# Reshaping a nanobody against a helix-turn-helix regulator

A leucine at the end of a helix marks the site studied here, on a helix-turn-helix transcriptional regulator from Hyphomicrobiales.

Target sequence: MYSHPQQGVPADEVLRLRQAAGAYIRKYREALGLSQRALAKEIGIEHYTFVSQIESGRGRVPPAQMVDWARALQIPQRTFAIQMMRFYDPLTFNMIFTEESAQLFADDRDQGDRSKVSDLEARLAKLESLVANR

Starting nanobody: QVQLVESGGGLVQAGGSLRLSCAASGFSVSNAVMRWYRQAPGKEREWVAAIARIDDKAYYADSVKGRFTISRDNAKNTVYLQMNSLKPEDTAVYYCNVARFPLGDNMDEYWGQGTQVTVSA

Folding the sequences together gives this model.
């Protein structure tokens, strides 16, 4: 078993969220013209049926593979992580984010080649302004 | 406001070349998956090429591999499709497309107006 449902989430809701995660992944794969086999090769997975299982909602992306999936799908790591959390760990997502704040963090201009230092600085400045309220 | 404006289409003889341009506004082409599609008369629109948002990795339909090259110029916020060794079956309206994936299940997708490419025998 690759994952367990988050406690406190009904089983049918877990399934719907897994299917939504799978659909999200499929849309990005298809947007690049990649077959499931090609995606599996880019990620380093031996059997493409694992990709098929995830896209149909019969599994989840393992945490250890998240960086490789994001890279292969050409999705910034932070955007991918936030989206996967929304689908796989909705109770934790709701503890950390509103939909508006999640969009703000995901809409940060790219974790790619620009600068992770610049991104961290912007996040620190935002947090500092929030705690500076006295 | 997202806008995509294609240019560079025209009439060309088989074996010739054209370069299509897609000028983007309202977003950075370096932050999006940029794609080219084409639609021949009476046919469904087909995917032609994509360029990665994080690096310059490019993807192509089998029918155009080795002949077409997608690229972008971030300073001009423009995506190009260099089309070489053109064949009559490449005749179509070519569309620039951007796919954006906001959080949630919805995909934002924007299309240009298209530019006609006609390849004569």
């Amino acid at each position: 078993m690759y994952s367990h449902p988050q406690q406190g989430v009904p089983a049918d809701e877990v399934l719907r969220l897994r299917q939504a995660a799978g659909a999200y992944i499929r849309k990005y794969r298809e947007a690049l013209g990649l077959s499931q086999r090609a995606l599996a090769k880019e990620i380093g997975i031996e059997h493409y049926t694992f990709v098929s299982q995830i896209e149909s909602g019969r599994g989840r992306v393992p945490p250890a593979q998240m960086v490789d999936w994001a890279r292969a799908l050409q999705i910034p790591q932070r955007t991918f992580a936030i989206q996967m959390m929304r689908f796989y760990d909705p109770l934790t997502f709701n503890m950390i984010f509103t939909e508006e704040s999640a969009q703000l963090f995901a809409d940060d201009r790219d974790q790619g080649d620009r600068s992770k230092v610049s991104d961290l600085e912007a996040r620190l400045a935002k947090l500092e302004s929030l705690v500076a309220n006295r | 406001q997202v806008q995509l404006v294609e240019s560079g289409g025209g009439l060309v003889q088989a074996g010739g070349s054209l370069r299509l341009s897609c000028a983007a506004s309202g977003f950075s082409v370096s932050n999006a998956v940029m794609r080219w599609y084409r639609q021949a008369p009476g046919k469904e629109r087909e995917w032609v090429a994509a360029i990665a948002r994080i690096d310059d990795k490019a993807y192509y339909a089998d029918s155009v591999k080795g002949r077409f090259t997608i690229s972008r110029d971030n300073a001009k916020n423009t995506v190009y499709l260099q089309m070489n060794s053109l064949k009559p079956e490449d005749t179509a309206v070519y569309y620039c497309n951007v796919a954006r994936f906001p959080l949630g299940d919805n995909m934002d997708e924007y299309w240009g107006q298209g530019t006609q490419v006609t390849v004569s025998a």

All structures and effects described here are model predictions, untested by experiment. Residues are numbered sequentially along each chain, not by an antibody scheme.

Initially, nanobody V33, W47 and Y59 gathered around that leucine, target L32. CDR2 lay against target Q74 to P76, while CDR3 reached from target K27 to the helices bearing Q83 and Q103. Each candidate carried swaps in the nanobody and was compared with the baseline, the best design up to that point.

## Candidate 1

D55->H + L103->T was predicted to be deleterious. In CDR3, L103 had packed against target I82, Q83, A102, Q103 and A106, whereas D55 in CDR2 only grazed target Q74. No reliable pose emerged, but the smaller, polar threonine may have covered that patch poorly.

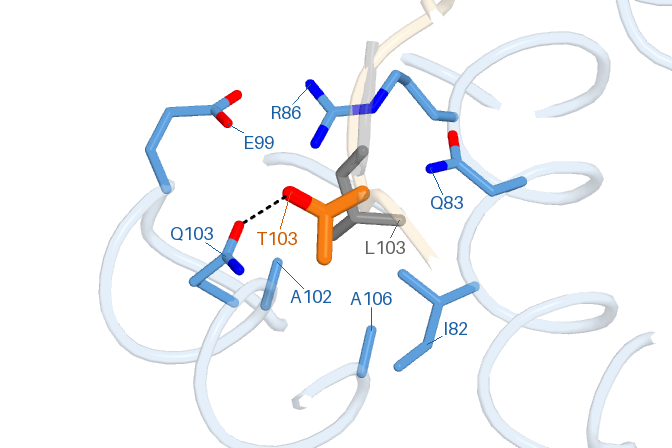
L103->T near target I82, Q83 and Q103, with the old side chain gray, the new one orange and target residues blue. These views use one predicted model apiece and draw its polar contacts as dashes; the text goes by what most predictions agree on, which may be fewer bonds.

## Candidate 2

With K57->L + G104->D, predicted affinity decreased sharply. K57 in CDR2 had formed a salt bridge with target E42, and the G104 backbone had hydrogen-bonded to target Q83. Leucine cannot pair with a charge, and aspartate restricts a backbone more than glycine. Either could have mattered, but the pose was uncertain.

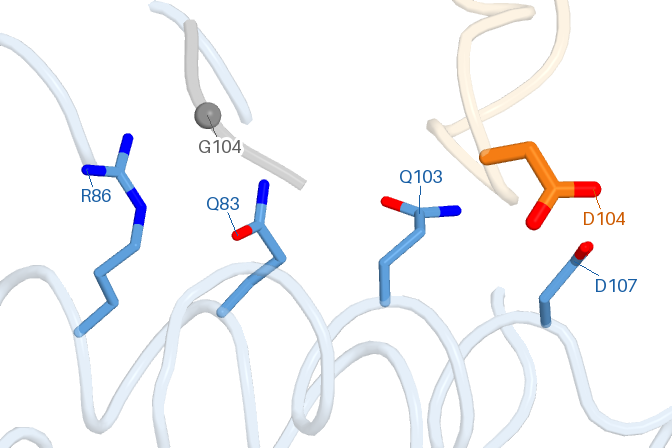
G104->D laid onto the earlier pose, near target Q83 and R86.

## Candidate 3

L103->F + N106->T was predicted to be beneficial and became the baseline. F103 gave up a backbone hydrogen bond to target Q103 but kept leucine's packing partners and reached target R86 and F93. T106 brushed target K27, where asparagine had made no steady contact. The broader ring plausibly helped, although neither swap was tried alone.

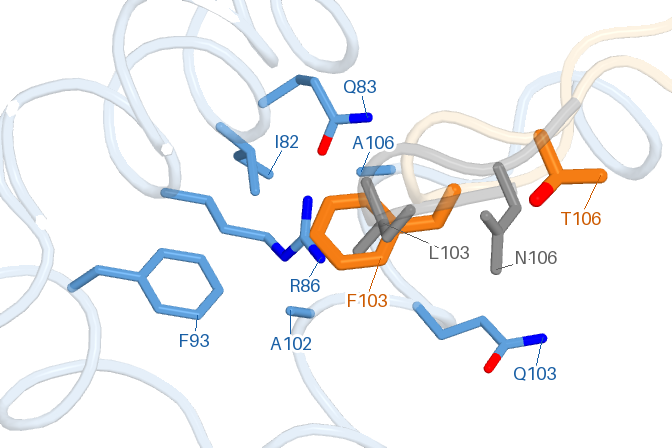
L103->F + N106->T, with target I82, Q83, R86 and F93.

## Candidate 4

Computed binding went down with S28->T + Y59->W. In CDR2, W59 kept tyrosine's packing on target L32 and L34 and added Q74; T28 in CDR1 hardly touched the target. Despite gains by nanobody R53 and F101, I54 lost its packing on target Q74 and I75, and D55 its hydrogen bond to Q74. The larger ring may have unsettled its neighbors.

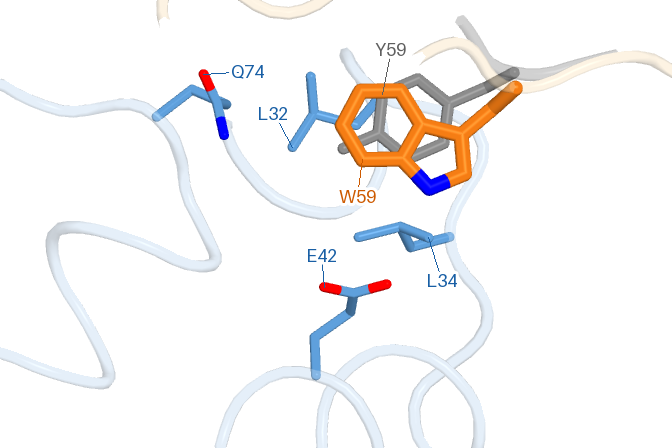
Y59->W beside target L32, L34 and Q74.

## Candidate 5

K57->E + F101->Y was predicted to be strongly deleterious, and no dependable pose was found. Glutamate would face target E42 with a like charge in place of a salt bridge. In CDR3, tyrosine added a hydroxyl to a ring that had rested on target Y28 and A31.

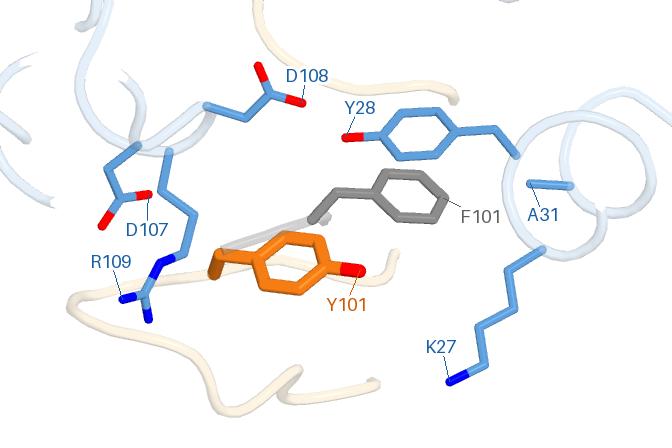
F101->Y laid onto the earlier pose, near target K27, Y28 and A31.

## Candidate 6

Predicted affinity increased with F27->Q + V33->I, and both CDR1 swaps were kept. Nanobody position 27 made no steady contact before or after. Valine had packed on target L32, and isoleucine also reached A31, suggesting that one extra carbon improved the fit.

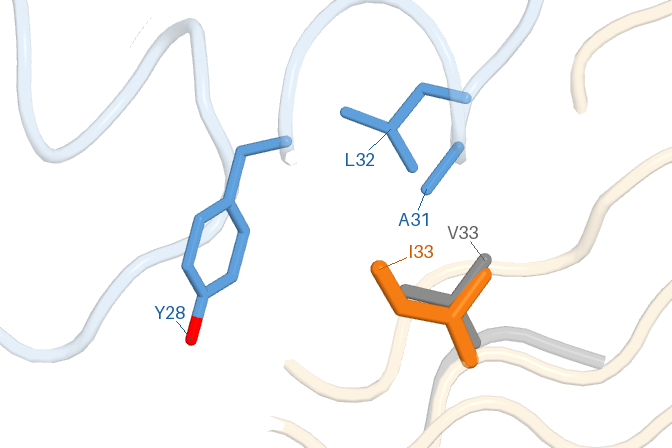
V33->I beside target Y28, A31 and L32.

## Candidate 7

N31->L + Y59->D sent computed binding far down. N31 in CDR1 had hydrogen-bonded to the backbone of target D108 and R109, which a leucine side chain cannot do. Aspartate at 59 replaced the ring covering target L32 and L34 with a charge. Without a trustworthy pose, both explanations remained tentative.

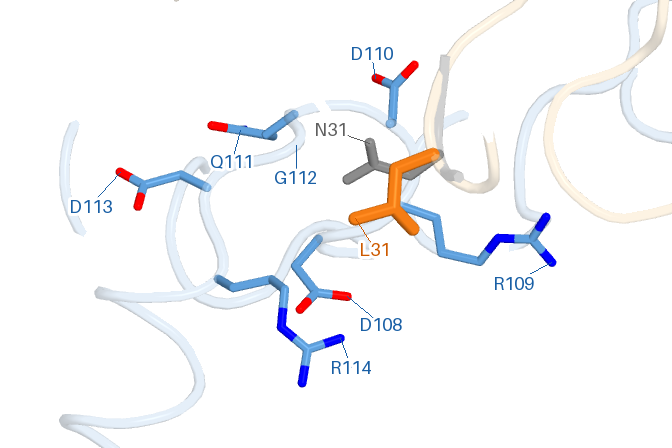
N31->L laid onto the earlier pose, near target D108 and R109.

## Candidate 8

For I54->H + F101->H + F103->N, predicted affinity fell steeply. I54 had packed on target Q74, I75 and P76, F101 on target K27, Y28 and A31, and F103 around target I82 and A102. Making all three more polar probably undermined that packing, and the model could not place the nanobody reliably.

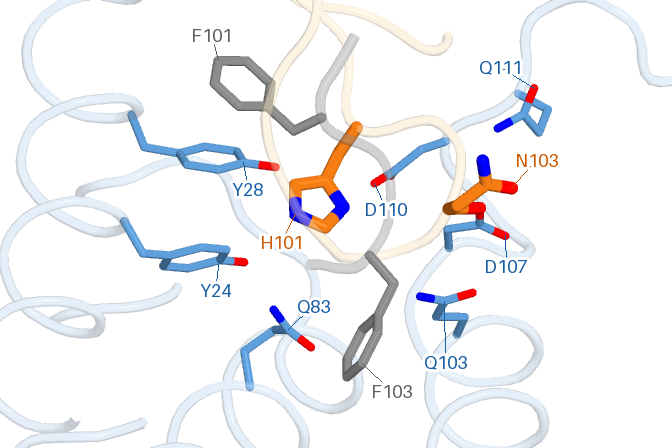
F103->N + F101->H, with target Y24, Y28, Q83 and Q103.

## Candidate 9

I33->N + A50->R + F103->Y was predicted to be highly deleterious. I33 and CDR2's A50 had both touched target L32, a greasy partner ill suited to an amide or a long, charged arginine. The ring at 103 also gained a hydroxyl. The pose was unresolved, and no swap could be singled out.

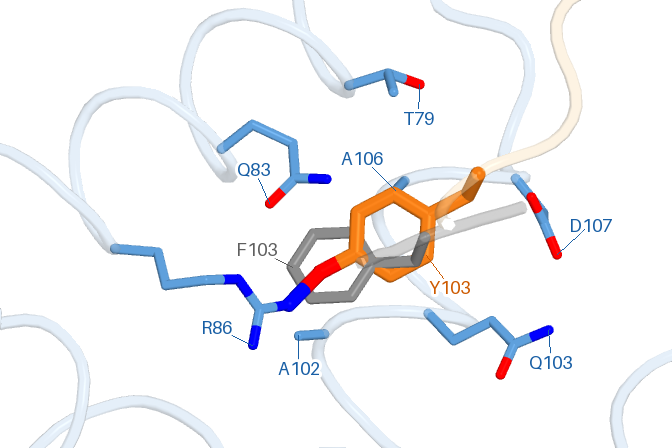
F103->Y near target Q83, R86 and A102.

## Candidate 10

Computed binding dropped with N31->R + F103->V. R31 lay against target Q111 instead of hydrogen-bonding to the target backbone. V103 retained target A102 and Q103 but lost I82, Q83, R86 and E99, suggesting that valine was too short to span the two helices.

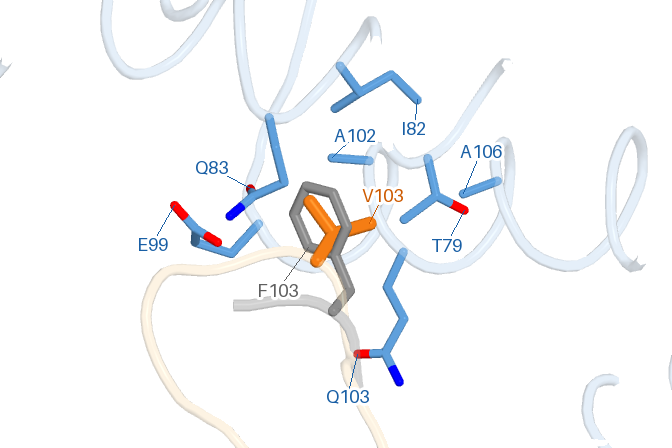
F103->V among target I82, Q83, A102 and Q103.

## Candidate 11

R53->P + P102->D + D105->G increased predicted affinity and gave a new baseline. P53 in CDR2 gave up arginine's contacts with target Q74 and P76, and D102 only skimmed target Y28. G105 lost packing on target F87 but kept the backbone hydrogen bond to target K27.

The pose shifted: F103 reached target T79, and its backbone took over from G104 in hydrogen-bonding to target Q83. Removing a proline and adding a glycine may have let CDR3 settle better, though the contacts did not clearly explain the gain.

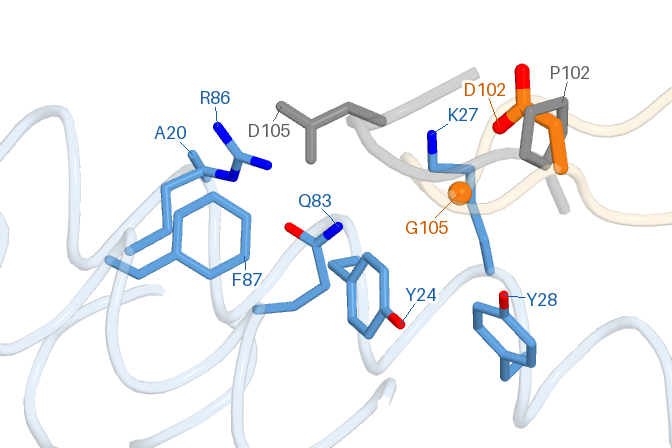
D105->G + P102->D near target K27, Y28 and F87.

## Candidate 12

With A50->E + Y59->W, computed binding went down greatly. The nanobody adopted a different pose, with E50 forming a salt bridge to target K27 and W59 packing on target Y24, K27 and Y28. Both had left target L32, and the hydrogen bond from Y59 to target Q74 was gone. The new contacts apparently could not replace the old arrangement.

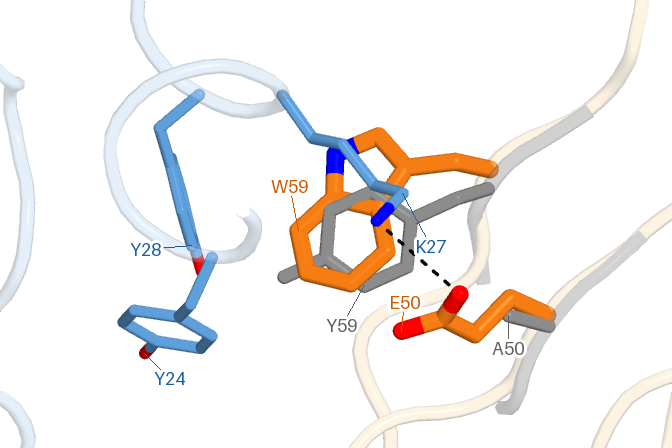
Y59->W + A50->E, with the old binder laid onto the new pose, near target Y24, K27 and Y28.

## Candidate 13

F101->W + F103->Y was predicted to be markedly deleterious. W101 kept target Y28 but traded K27 and A31 for P76. Y103 gained target R86 and a hydrogen bond to E99 while losing T79 and I82. Both rings seemed to be drawn away from the surfaces phenylalanine had covered.

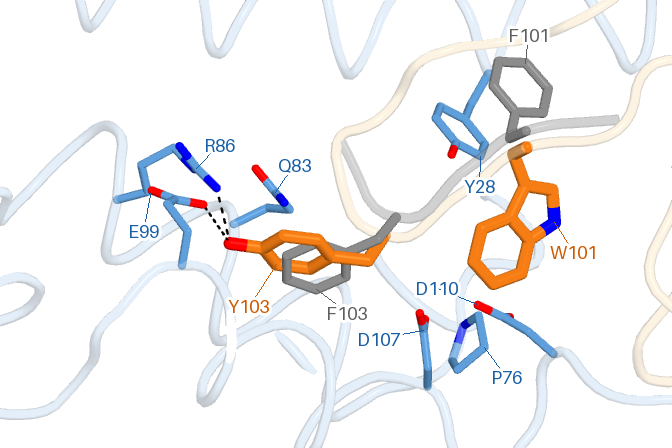
F103->Y + F101->W, with target Y28, P76, R86 and E99.

## Candidate 14

A32->V + D102->N was predicted to be neutral, so the baseline stood. Nanobody position 32 stayed clear of the target, and N102 grazed target Y28 just as aspartate had. The charge at 102 therefore appeared to matter little.

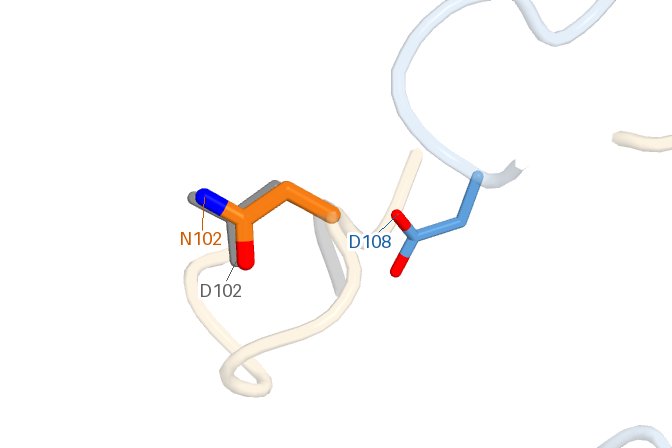
D102->N near target D108.

## Candidate 15

Predicted affinity decreased with S30->Y + F101->L. Position 30 in CDR1 had no lasting contact in either form. L101 still packed on target K27 and Y28 but no longer on A31, so leucine may have been an incomplete substitute for the flat ring.

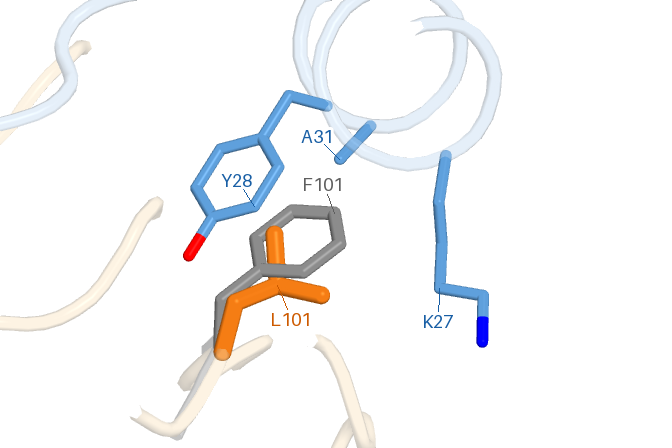
F101->L beside target K27, Y28 and A31.

## Candidate 16

I33->W + D102->I lowered computed binding substantially. W33 kept target L32 and reached Y28 and Q74 but lost A31, while I102 made no steady contact. Nanobody W47 gained packing on target L32, yet F103 lost target T79 and its backbone hydrogen bond to Q83. Bulk at 33 may have displaced CDR3.

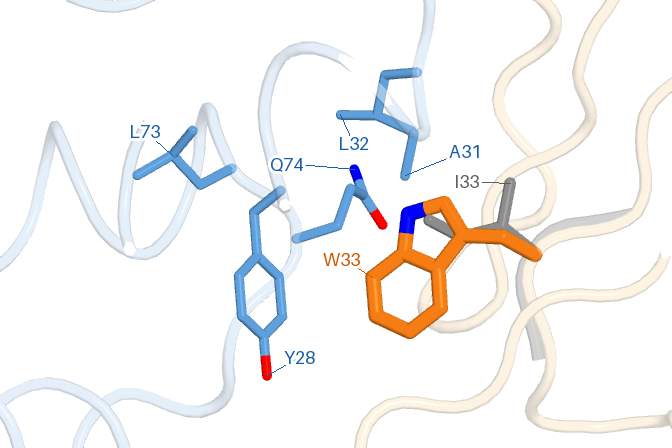
I33->W among target Y28, A31, L32 and Q74.

## Candidate 17

I33->F + F103->D was predicted to be strongly deleterious. F33 added target Y28 and Q74 to isoleucine's partners. D103 kept the backbone hydrogen bond to target Q83 but lost all the ring's packing, the likelier cause, although crowding at 33 could not be excluded.

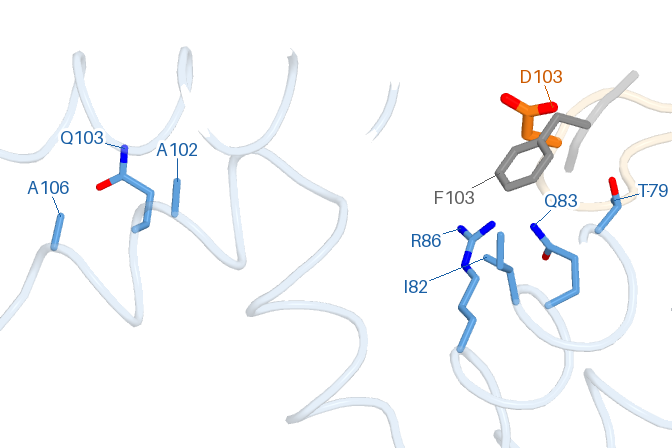
F103->D among target T79, I82, Q83 and A102.

## The resulting design

Candidate 11 was the best overall, with a confidently modelled interface and far higher predicted affinity than the start. It carried F27->Q + V33->I + R53->P + P102->D + L103->F + D105->G + N106->T.

Final nanobody: QVQLVESGGGLVQAGGSLRLSCAASGQSVSNAIMRWYRQAPGKEREWVAAIAPIDDKAYYADSVKGRFTISRDNAKNTVYLQMNSLKPEDTAVYYCNVARFDFGGTMDEYWGQGTQVTVSA

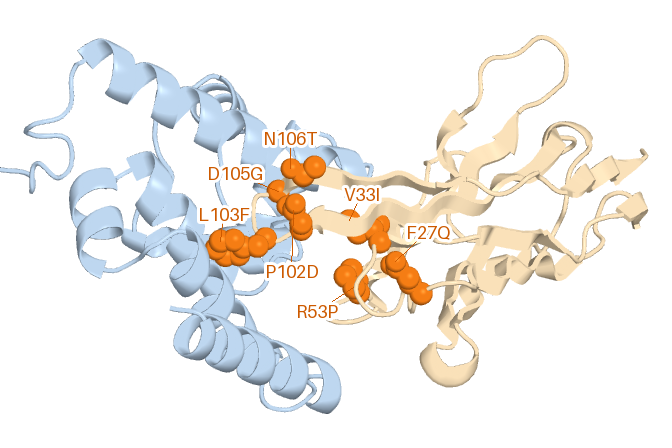
The final complex, with the target pale blue, the nanobody pale orange and side chains that differ from the start as orange spheres.

## What this target wants

The predictions favored well-fitted hydrophobic side chains, although swaps always came in groups and individual preferences are inferences. In CDR3, phenylalanine at 103 suited the patch formed by target T79, I82, Q83, A102, Q103 and A106, and phenylalanine at 101 suited target K27, Y28 and A31. Around target L32, the favored nanobody residues were a medium-sized isoleucine at 33, a small alanine at 50 and tyrosine at 59, with I54 covering target Q74 to P76 nearby.

Polar contacts completed the modelled interface: nanobody K57 paired with target E42, D55 and Y59 hydrogen-bonded to target Q74, R35 bonded to the target A31 backbone, and the CDR3 backbone engaged target K27 and Q83.

The predictions argued against losing the positive charge at 57, placing charges against target L32, using large rings at 33 or tryptophan at 59, and making either CDR3 phenylalanine smaller, larger or more polar. New salt bridges and hydrogen bonds did not rescue candidates that gave up this packing.